Substitutions in an antibody Fv modelled against a Hyphomicrobiales acetyltransferase

The target is an acetyltransferase from Hyphomicrobiales, possibly a single domain of it: MTQTVQHDPSRHRFELAVDGETVFTEYRLTPGVITFLHTLTPPRLRGRGLAAIVVKAALDYARSEKLQVVPACWYVNEYIDTHPEFQDLRVQRAT

The starting Fv, numbered sequentially along each chain, is: VH: EVQLVQSGAEVKKPGDSLKISCKGSGYTFKYQAIGWVRQKPGKGLEWMGIIISDFDYERYSPSSLGQVSISVDKSISTAYLQWSSLKASDTAMYYCARQEPDTEESDSYDAIRYWGQGTLVTVSS VL: QSVLTQPPSVSAAPGQKVTISCSGSNSNIDDYYISWYQQLPETAPKLLIYEDDKRPSGIPDRFSGSKSGTSATLGITGLQTGDEADYYCGTLDSILDMTVFGTGTKVTVL

A model of the two together, with the target as the first chain:
């Protein structure tokens, strides 16, 4: 059975359901900008790379929607820092 | 070890400005997320907002938005809470707080591991 | 208007057990980790429980946490006079997009 990241716009998150639990990354949307606030991996699901799968899907979505990314979540920030293909998405702050 | 040391108690009048501080040390996590929590006399804890200076990110509770400003001077590891015009209803104990993720695969603001000692602000005529 | 509701007070004799409930919703307790804080008189709050049921170093195992659906519970066994304090639950809320605390519970040792 294929594990596919689902986008739940009503809960503002991208999620992956595994073994009755959910790995997710949560966002806030403003005009032209997606801000990632929280990434949660249940203890029983840690160490399996599931958060990376969820975050990649979220960043692919941000690119497809032409959104700039504010990584107000250290996990997403580190993911962008270590994956050059997503670094152009990061919002540029004027100050 | 993580320490958060706040500035001393303040006695003020309505309309005064005020800036209180929270100096941090001993951080083991590379991002500095500093929050502020207030406690009015005889009342419970009320989250006011958070700043993550590495991302230029701020978030305020609805009751705090437009009423206070949170800022950080990273060169001296100090966070601030600032009012331009105090009201008597601002009388409270103010705690700074460091909110850290518990694991490498979760980043949540739901646990406050480190608390400052508090700054009592009294606003009266 | 409180998002997380706790009983105002609980009391028991030394050595007894007390439990403190925290009632929330699917926008907070159901989705996020819950934490518990102890505030001794005239002191800053201290973290007692994080990630629903884990204790930081230095917190004795007579403090325990649990969560079911939209409710969480703090248990204190072997109640001691030094446990007289206010106890708060705390978590994230997705509708308010912020940290929220419970209404607080005063524990009295009889």
């Amino acid at each position: 059975m294929t594990q596919t990241v689902q986008h739940d716009p009503s809960r503002h998150r991208f999620e992956l359901a595994v073994d009755g639990e959910t790995v997710f990354t949560e966002y806030r949307l403003t005009p032209g900008v997606i801000t990632f606030l929280h990434t949660l991996t249940p203890p029983r699901l840690r160490g399996r790379g599931l958060a990376a799968i969820v975050v990649k899907a979220a960043l692919d979505y941000a690119r497809s929607e032409k959104l700039q990314v504010v990584p107000a979540c250290w996990y997403v920030n580190e993911y962008i820092d270590t994956h050059p293909e997503f670094q152009d998405l990061r919002v540029q702050r004027a100050t | 070890e993580v320490q958060l040391v706040q500035s001393g108690a303040e006695v003020k009048k309505p309309g005064d400005s005020l800036k209180i501080s929270c100096k941090g040390s001993g951080y083991t996590f590379k991002y500095q997320a500093i929050g502020w929590v207030r406690q009015k006399p005889g009342k419970g804890l009320e989250w006011m907002g958070i700043i993550i200076s590495d991302f230029d990110y701020e978030r305020y509770s609805p009751s705090s938005l437009g009423q206070v400003s949170i800022s950080v001077d990273k060169s001296i590891s100090t966070a601030y809470l600032q009012w331009s015009s105090l009201k008597a209803s601002d009388t409270a104990m103010y705690y700074c707080a460091r909110q850290e993720p518990d694991t490498e695969e979760s980043d949540s603001y739901d646990a406050i591991r480190y608390w400052g000692q508090g700054t009592l602000v009294t606003v009266s005529s | 208007q409180s998002v997380l509701t706790q009983p105002p007070s609980v009391s028991a004799a030394p050595g007894q057990k007390v439990t403190i409930s925290c009632s929330g919703s699917n926008s907070n307790i159901d989705d996020y980790y819950i934490s518990w804080y102890q505030q001794l008189p005239e002191t800053a709050p201290k973290l007692l429980i994080y990630e629903d049921d884990k204790r930081p170093s230095g917190i004795p195992d007579r403090f325990s946490g649990s969560k079911s659906g939209t409710s969480a519970t703090l248990g204190i066994t072997g109640l001691q006079t030094g446990d007289e304090a206010d106890y708060y639950c705390g978590t994230l809320d997705s509708i308010l997009d912020m940290t929220v605390f419970g209404t607080g519970t005063k524990v009295t040792v009889l």

All structures and effects on binding are computed rather than measured, and may be mistaken.

The first variant has threonine in place of heavy-chain Tyr57 and tryptophan in place of light-chain Asp31. Predicted affinity is about that of the starting design, which remains the reference. Threonine in CDR-H2 only grazes target Ala72, whereas tyrosine packed on Ala72 and Leu37. In CDR-L1, the salt bridges to target Arg11 and Arg13 give way to tryptophan packing around Pro42, Arg44 and Leu45. The whole Fv shifts, so the new contacts may offset the lost ones.

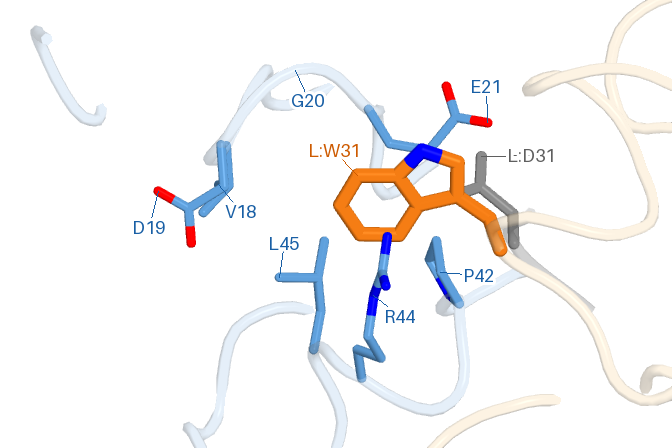
Tryptophan (orange) in place of light-chain Asp31 (gray) near target Asp19, Glu21, Pro42, Arg44 and Leu45 (blue), with the old binder laid onto the new pose. In every panel, a dashed line is a polar contact in that particular model; the text follows the consensus of the predictions, so the two can differ.

The second variant puts tyrosine in place of heavy-chain Phe29, threonine in place of heavy-chain Ser106 and tryptophan in place of light-chain Tyr32. It is expected to reduce affinity. Position 29 leaves target Trp74. In CDR-H3, Thr106 keeps serine's hydrogen bonds to target Thr41 and Arg46 but loses the backbone bond to Trp74. Trp32 packs more widely but lacks tyrosine's hydrogen bond to target Glu26. Any of these losses could be responsible.

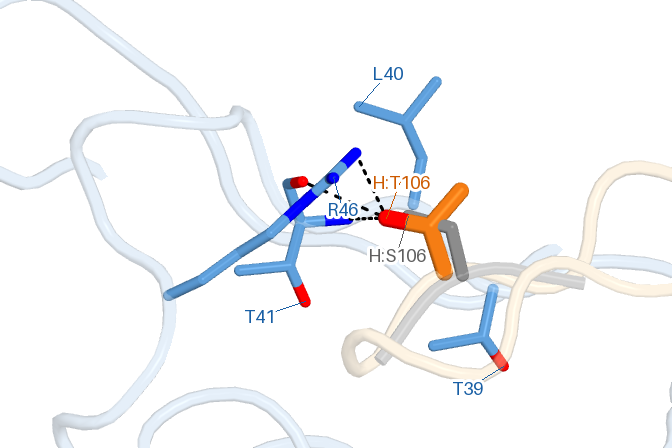
Threonine in place of heavy-chain Ser106, with target Thr39, Leu40, Thr41 and Arg46.

Next come methionine in place of heavy-chain Phe55, glutamine in place of light-chain Tyr33 and threonine in place of light-chain Glu51. The modelled interaction is essentially unchanged. Flexible methionine extends the CDR-H2 packing from target Ala72 and Asn77 to Cys73 and Trp74. The light chain gives up Tyr33's hydrogen bonds to target Thr41 and Arg46, and Glu51's salt bridge to Arg46. These polar contacts are either dispensable or compensated by the new packing.

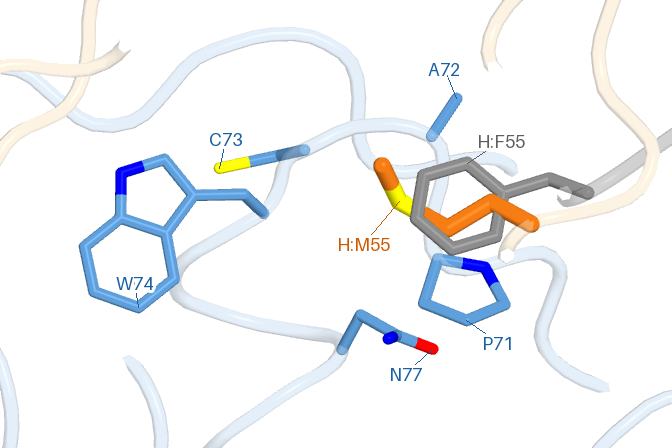
Methionine in place of heavy-chain Phe55, with target Ala72, Cys73, Trp74 and Asn77.

With serine in place of light-chain Asn26 and tyrosine in place of light-chain Asp31, predicted affinity holds level. Position 26 has no stable target contact in either form. Tyr31 trades the salt bridges to target Arg11 and Arg13 for packing on Phe24, and CDR-H3 gains hydrogen bonds elsewhere. As in the first variant, the charge pairing appears replaceable.

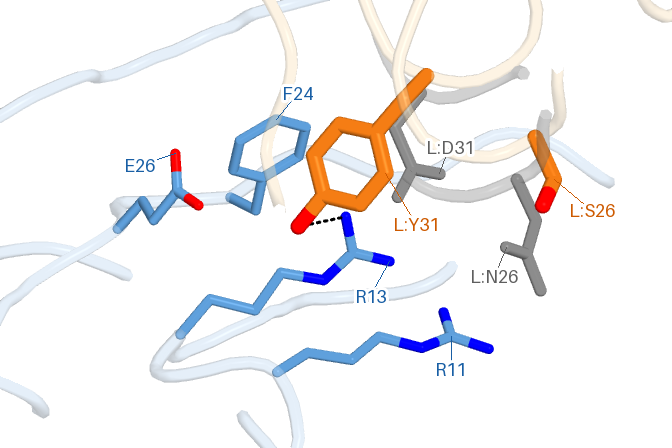
Tyrosine in place of light-chain Asp31 and serine in place of light-chain Asn26, with target Arg11, Arg13, Phe24 and Glu26.

The fifth variant alters only the heavy chain, with phenylalanine in place of Tyr57, threonine in place of Pro101 and histidine in place of Tyr109. It comes out even with the reference in the prediction. Phe57 keeps its packing on target Leu37 and Ala72 and adds Thr35, suggesting that the hydroxyl is unnecessary here. Thr101 loosens the contact with target Trp74 and His109 loses the packing on His38, without an evident net cost.

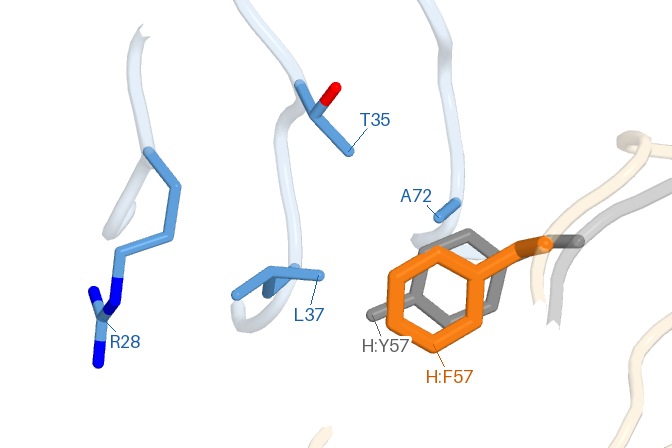
Phenylalanine in place of heavy-chain Tyr57, with target Thr35, Leu37 and Ala72.

Leucine in place of heavy-chain Tyr31, together with tryptophan in place of heavy-chain Thr103, leaves predicted binding much as it was. In CDR-H1, leucine still packs on target Trp74 but cannot reproduce the hydrogen bonds to Asn77 and Glu78. Trp103 packs on Trp74 and Glu78, whereas threonine lay against Arg46. The large ring may cover surface that Tyr31 vacates.

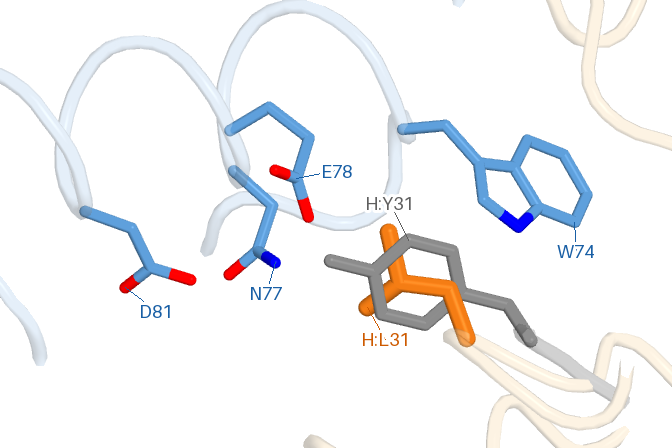
Leucine in place of heavy-chain Tyr31, with target Trp74, Asn77, Glu78 and Asp81.

The seventh variant has glycine in place of heavy-chain Ser106 and phenylalanine in place of light-chain Leu92. It is predicted to boost binding and becomes the reference, carrying both substitutions forward. Glycine surrenders serine's hydrogen bonds to target Thr41, Arg46 and Trp74. In CDR-L3, phenylalanine packs on target His38 as leucine did, but offers a flat aromatic face. CDR-H2 gains packing on target Thr35, Ala72 and Arg90, while CDR-H1 loses contacts. A more pliable CDR-H3, a better fit to His38, or both could underlie the gain.

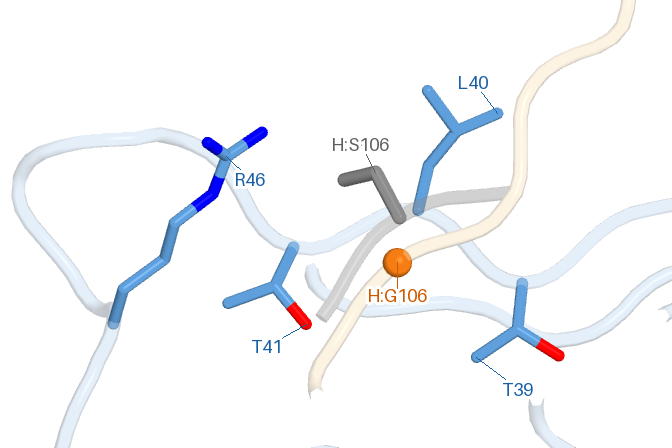
Glycine in place of heavy-chain Ser106, with target Thr39, Leu40, Thr41 and Arg46.

Histidine in place of heavy-chain Tyr31 is then combined with lysine in place of heavy-chain Ser108. Predicted affinity falls sharply. Histidine hydrogen-bonds to target Asn77 but loses tyrosine's packing on Asn77 and Trp74. Lys108 makes little contact, like the serine before it, yet the neighbouring heavy-chain Asp107 loses its hold on target Cys73 and the Trp74 backbone. Heavy-chain Lys74 also approaches the like-charged target Arg93. The cost may therefore be spread over several sites.

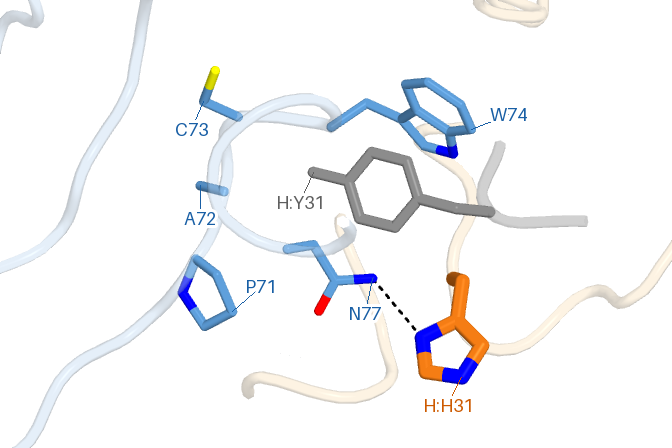
Histidine in place of heavy-chain Tyr31, with target Cys73, Trp74 and Asn77.

The ninth variant carries lysine in place of heavy-chain Tyr31, leucine in place of heavy-chain Phe55 and glutamate in place of light-chain Asp97. The modelled interaction gets weaker. Lysine forms salt bridges with target Glu78 and Asp81 but abandons Trp74 and Asn77. Leucine retains target Pro71 while losing Asn77 and Arg90, and Glu97 preserves the salt bridge to target Arg28. The added charge pairs apparently do not repay the lost aromatic packing.

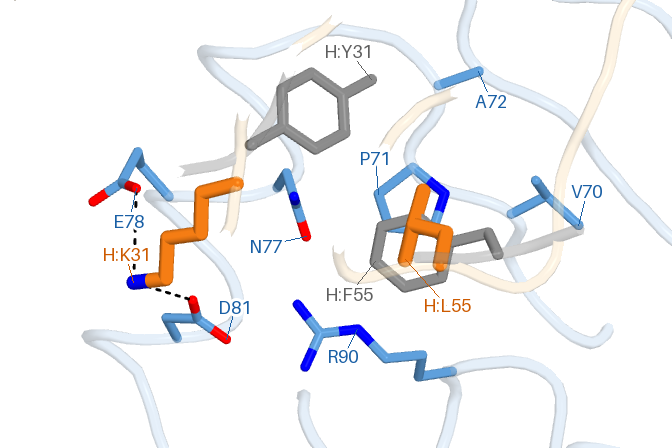
Lysine in place of heavy-chain Tyr31 and leucine in place of heavy-chain Phe55, with target Pro71, Asn77, Glu78, Asp81 and Arg90.

In the tenth variant, the heavy chain takes tyrosine in place of Phe55, serine in place of Thr103 and asparagine in place of Asp107. It comes out behind in the prediction. Tyr55 keeps packing on target Pro71 and Arg90 and adds a hydrogen bond to Arg90, while position 103 stays peripheral. Asn107 loses aspartate's packing on target Cys73 and Trp74 and its hydrogen bonds to the Thr39 and Trp74 backbones. That is the likeliest cause, although it is not tested alone.

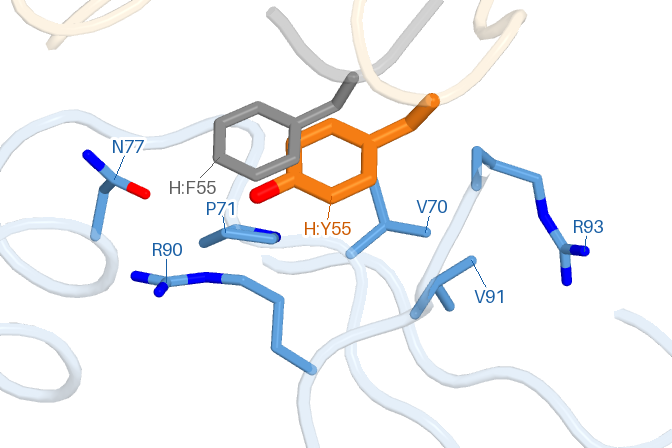
Tyrosine in place of heavy-chain Phe55, with target Val70, Pro71, Asn77 and Arg90.

Phenylalanine in place of heavy-chain Tyr31, phenylalanine in place of heavy-chain Pro101 and tyrosine in place of light-chain Asp97 are tried together. They are expected to reduce affinity greatly. Phe31 no longer holds target Trp74 or Asn77, although Phe101 packs on Trp74 as proline did. Tyr97 exchanges the salt bridge to target Arg28 for packing on His38 and Leu40. The Fv changes position and loses other heavy-chain contacts, so the missing hydroxyl at position 31 cannot be singled out.

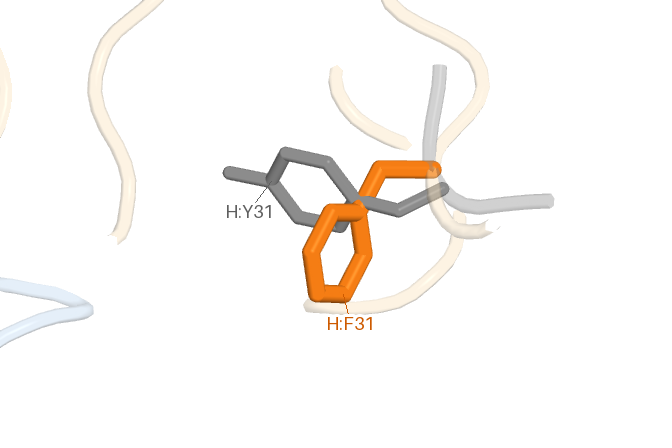
Phenylalanine in place of heavy-chain Tyr31, with the old binder laid onto the new pose and no target residue near enough to draw.

The twelfth variant has glutamine in place of heavy-chain Tyr57 and leucine in place of heavy-chain Glu105. The modelled interaction gets much weaker. In the reference, Tyr57 packs on target Thr35, Val70 and Ala72, and Glu105 lies against Arg46 and Tyr75 while hydrogen-bonding to Thr41 and the Gly47 backbone. The variant cannot be placed reliably on the target, so its contacts are unknown. Leucine could not supply a side-chain bond to Gly47, which may contribute.

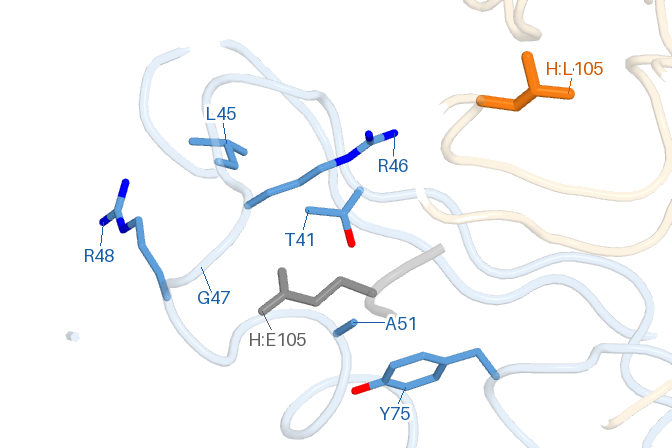
Leucine in place of heavy-chain Glu105 near target Thr41, Arg46, Gly47 and Tyr75, with the variant laid onto the reference pose.

Histidine in place of heavy-chain Tyr31 returns, now with glutamine in place of light-chain Phe92. The pair is predicted to diminish binding. His31 packs on target Trp74 but not Asn77, and heavy-chain Phe55 loses target Arg90. Glutamine still packs on target His38, so any cost at position 92 would lie in the quality of that contact, perhaps the absence of a ring.

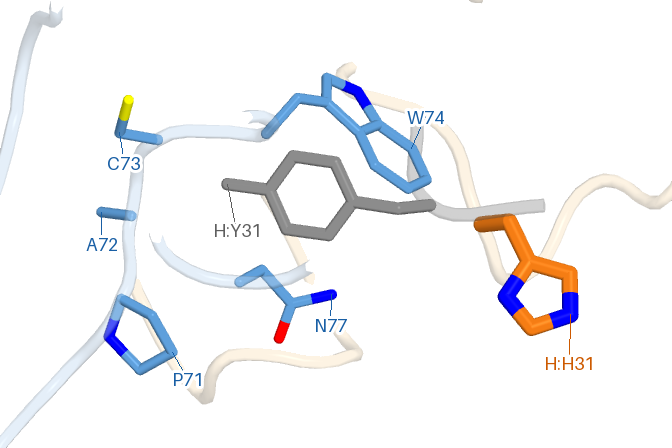
Histidine in place of heavy-chain Tyr31, with target Ala72, Cys73, Trp74 and Asn77.

With tyrosine in place of heavy-chain Asp56 and threonine in place of light-chain Phe92, predicted affinity falls. Tyr56 reaches Ala94 near the target's C-terminus, where aspartate had no lasting contact. Threonine stays against target His38 with a much smaller surface, and heavy-chain Asp107 slips from target Cys73 and Trp74. The result is again consistent with a preference for a ring at position 92.

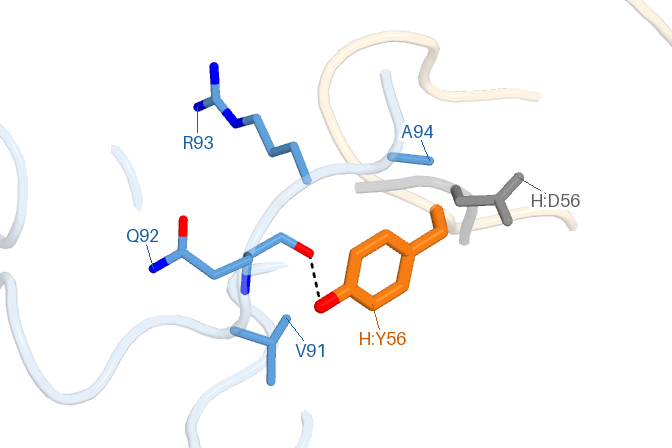
Tyrosine in place of heavy-chain Asp56, with target Gln92, Arg93 and Ala94.

The fifteenth variant combines leucine in place of heavy-chain Phe55, aspartate in place of heavy-chain Glu105 and valine in place of light-chain Asp97. It comes out far behind in the prediction. Leucine loses target Pro71, Asn77 and Arg90 and merely brushes Trp74. The shorter Asp105 keeps the hydrogen bonds to target Thr41 and Gly47 but no longer packs on Tyr75. Valine forfeits the salt bridge to target Arg28 and gains nothing. Losses in three separate loops probably add up.

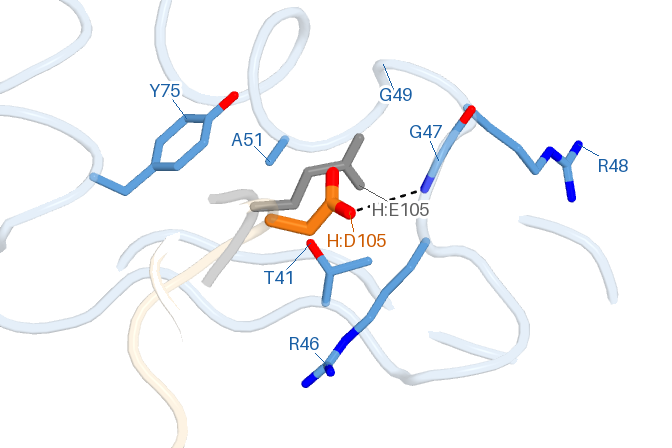
Aspartate in place of heavy-chain Glu105, with target Thr41, Arg46, Gly47 and Tyr75.

Leucine in place of heavy-chain Gly106 is paired with tryptophan in place of light-chain Tyr33. The combination is expected to reduce affinity. Leucine, like glycine, makes little direct contact, but the adjacent Asp107 loses its contacts with target Thr39, Cys73 and Trp74, suggesting that bulk disturbs the loop. Trp33 packs on target Leu40, Thr41 and Pro43 without tyrosine's hydrogen bonds to Thr41 and Arg46. The third variant tolerated losing those bonds, which points tentatively to position 106.

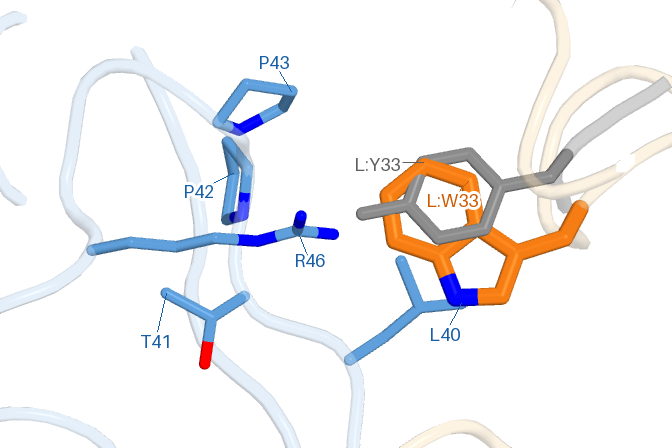
Tryptophan in place of light-chain Tyr33, with target Leu40, Thr41, Pro43 and Arg46.

The seventeenth variant has serine in place of heavy-chain Phe29, tyrosine in place of heavy-chain Phe55 and tryptophan in place of light-chain Phe92. Predicted affinity rises, and it becomes the reference. Ser29 only skims target Trp74, which Phe29 had already left. Tyr55 keeps packing on target Pro71 and Arg90 and hydrogen-bonds to Asn77 and Arg90. Trp92 both packs on and hydrogen-bonds to target His38, and heavy-chain Asp107 moves from its earlier partners to bond with His38 too. Both new rings add polar contacts while keeping packing, a plausible source of the gain. Tyr55 also appeared in the tenth variant, however, so it does not guarantee improvement.

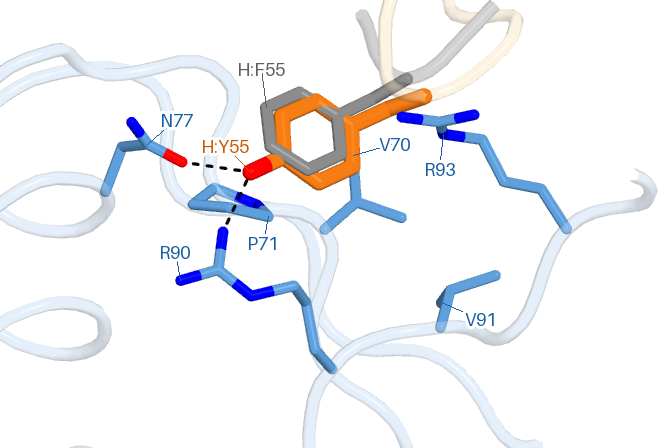
Tyrosine in place of heavy-chain Phe55, with target Val70, Pro71, Asn77 and Arg90.

This variant is the best overall, with heavy-chain Ser29, Tyr55 and Gly106 and light-chain Trp92. It comes out far ahead of the starting design in the prediction, with moderate confidence in the modelled interface. Its sequence is: VH: EVQLVQSGAEVKKPGDSLKISCKGSGYTSKYQAIGWVRQKPGKGLEWMGIIISDYDYERYSPSSLGQVSISVDKSISTAYLQWSSLKASDTAMYYCARQEPDTEEGDSYDAIRYWGQGTLVTVSS VL: QSVLTQPPSVSAAPGQKVTISCSGSNSNIDDYYISWYQQLPETAPKLLIYEDDKRPSGIPDRFSGSKSGTSATLGITGLQTGDEADYYCGTWDSILDMTVFGTGTKVTVL

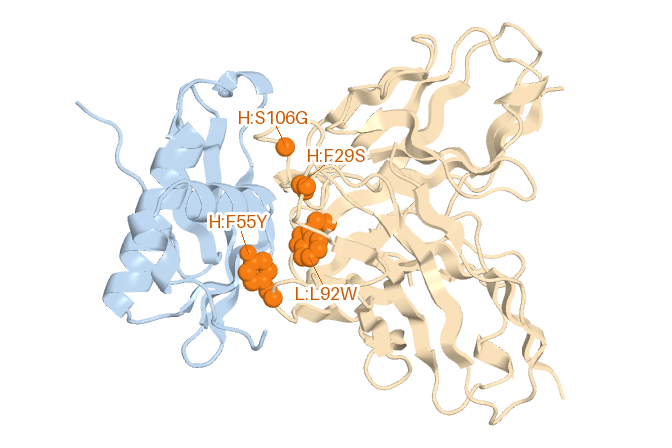
The final complex, with the target pale blue, the binder pale orange and side chains that differ from the start as orange spheres.

The predictions favor aromatic side chains that can also hydrogen-bond: tryptophan at light-chain 92 against target His38, tyrosine at heavy-chain 55 against Pro71, Asn77 and Arg90, and tyrosine at heavy-chain 31 along Ala72 to Asn77. In CDR-H3 they favor glutamate at 105 beside target Arg46 and Gly47, glycine at 106 and aspartate at 107. Light-chain Asp97 is best kept opposite target Arg28. Light-chain Tyr32 and Tyr33 and heavy-chain Tyr57 and Tyr109 supply further packing, while the salt bridges of light-chain Asp31 and Glu51 appear replaceable.

The predictions disfavor variants with histidine, lysine or phenylalanine at heavy-chain 31, leucine at heavy-chain 55, bulk at heavy-chain 106, glutamine or threonine at light-chain 92, or an uncharged residue at light-chain 97. Because every variant combines substitutions, each of these preferences remains an inference.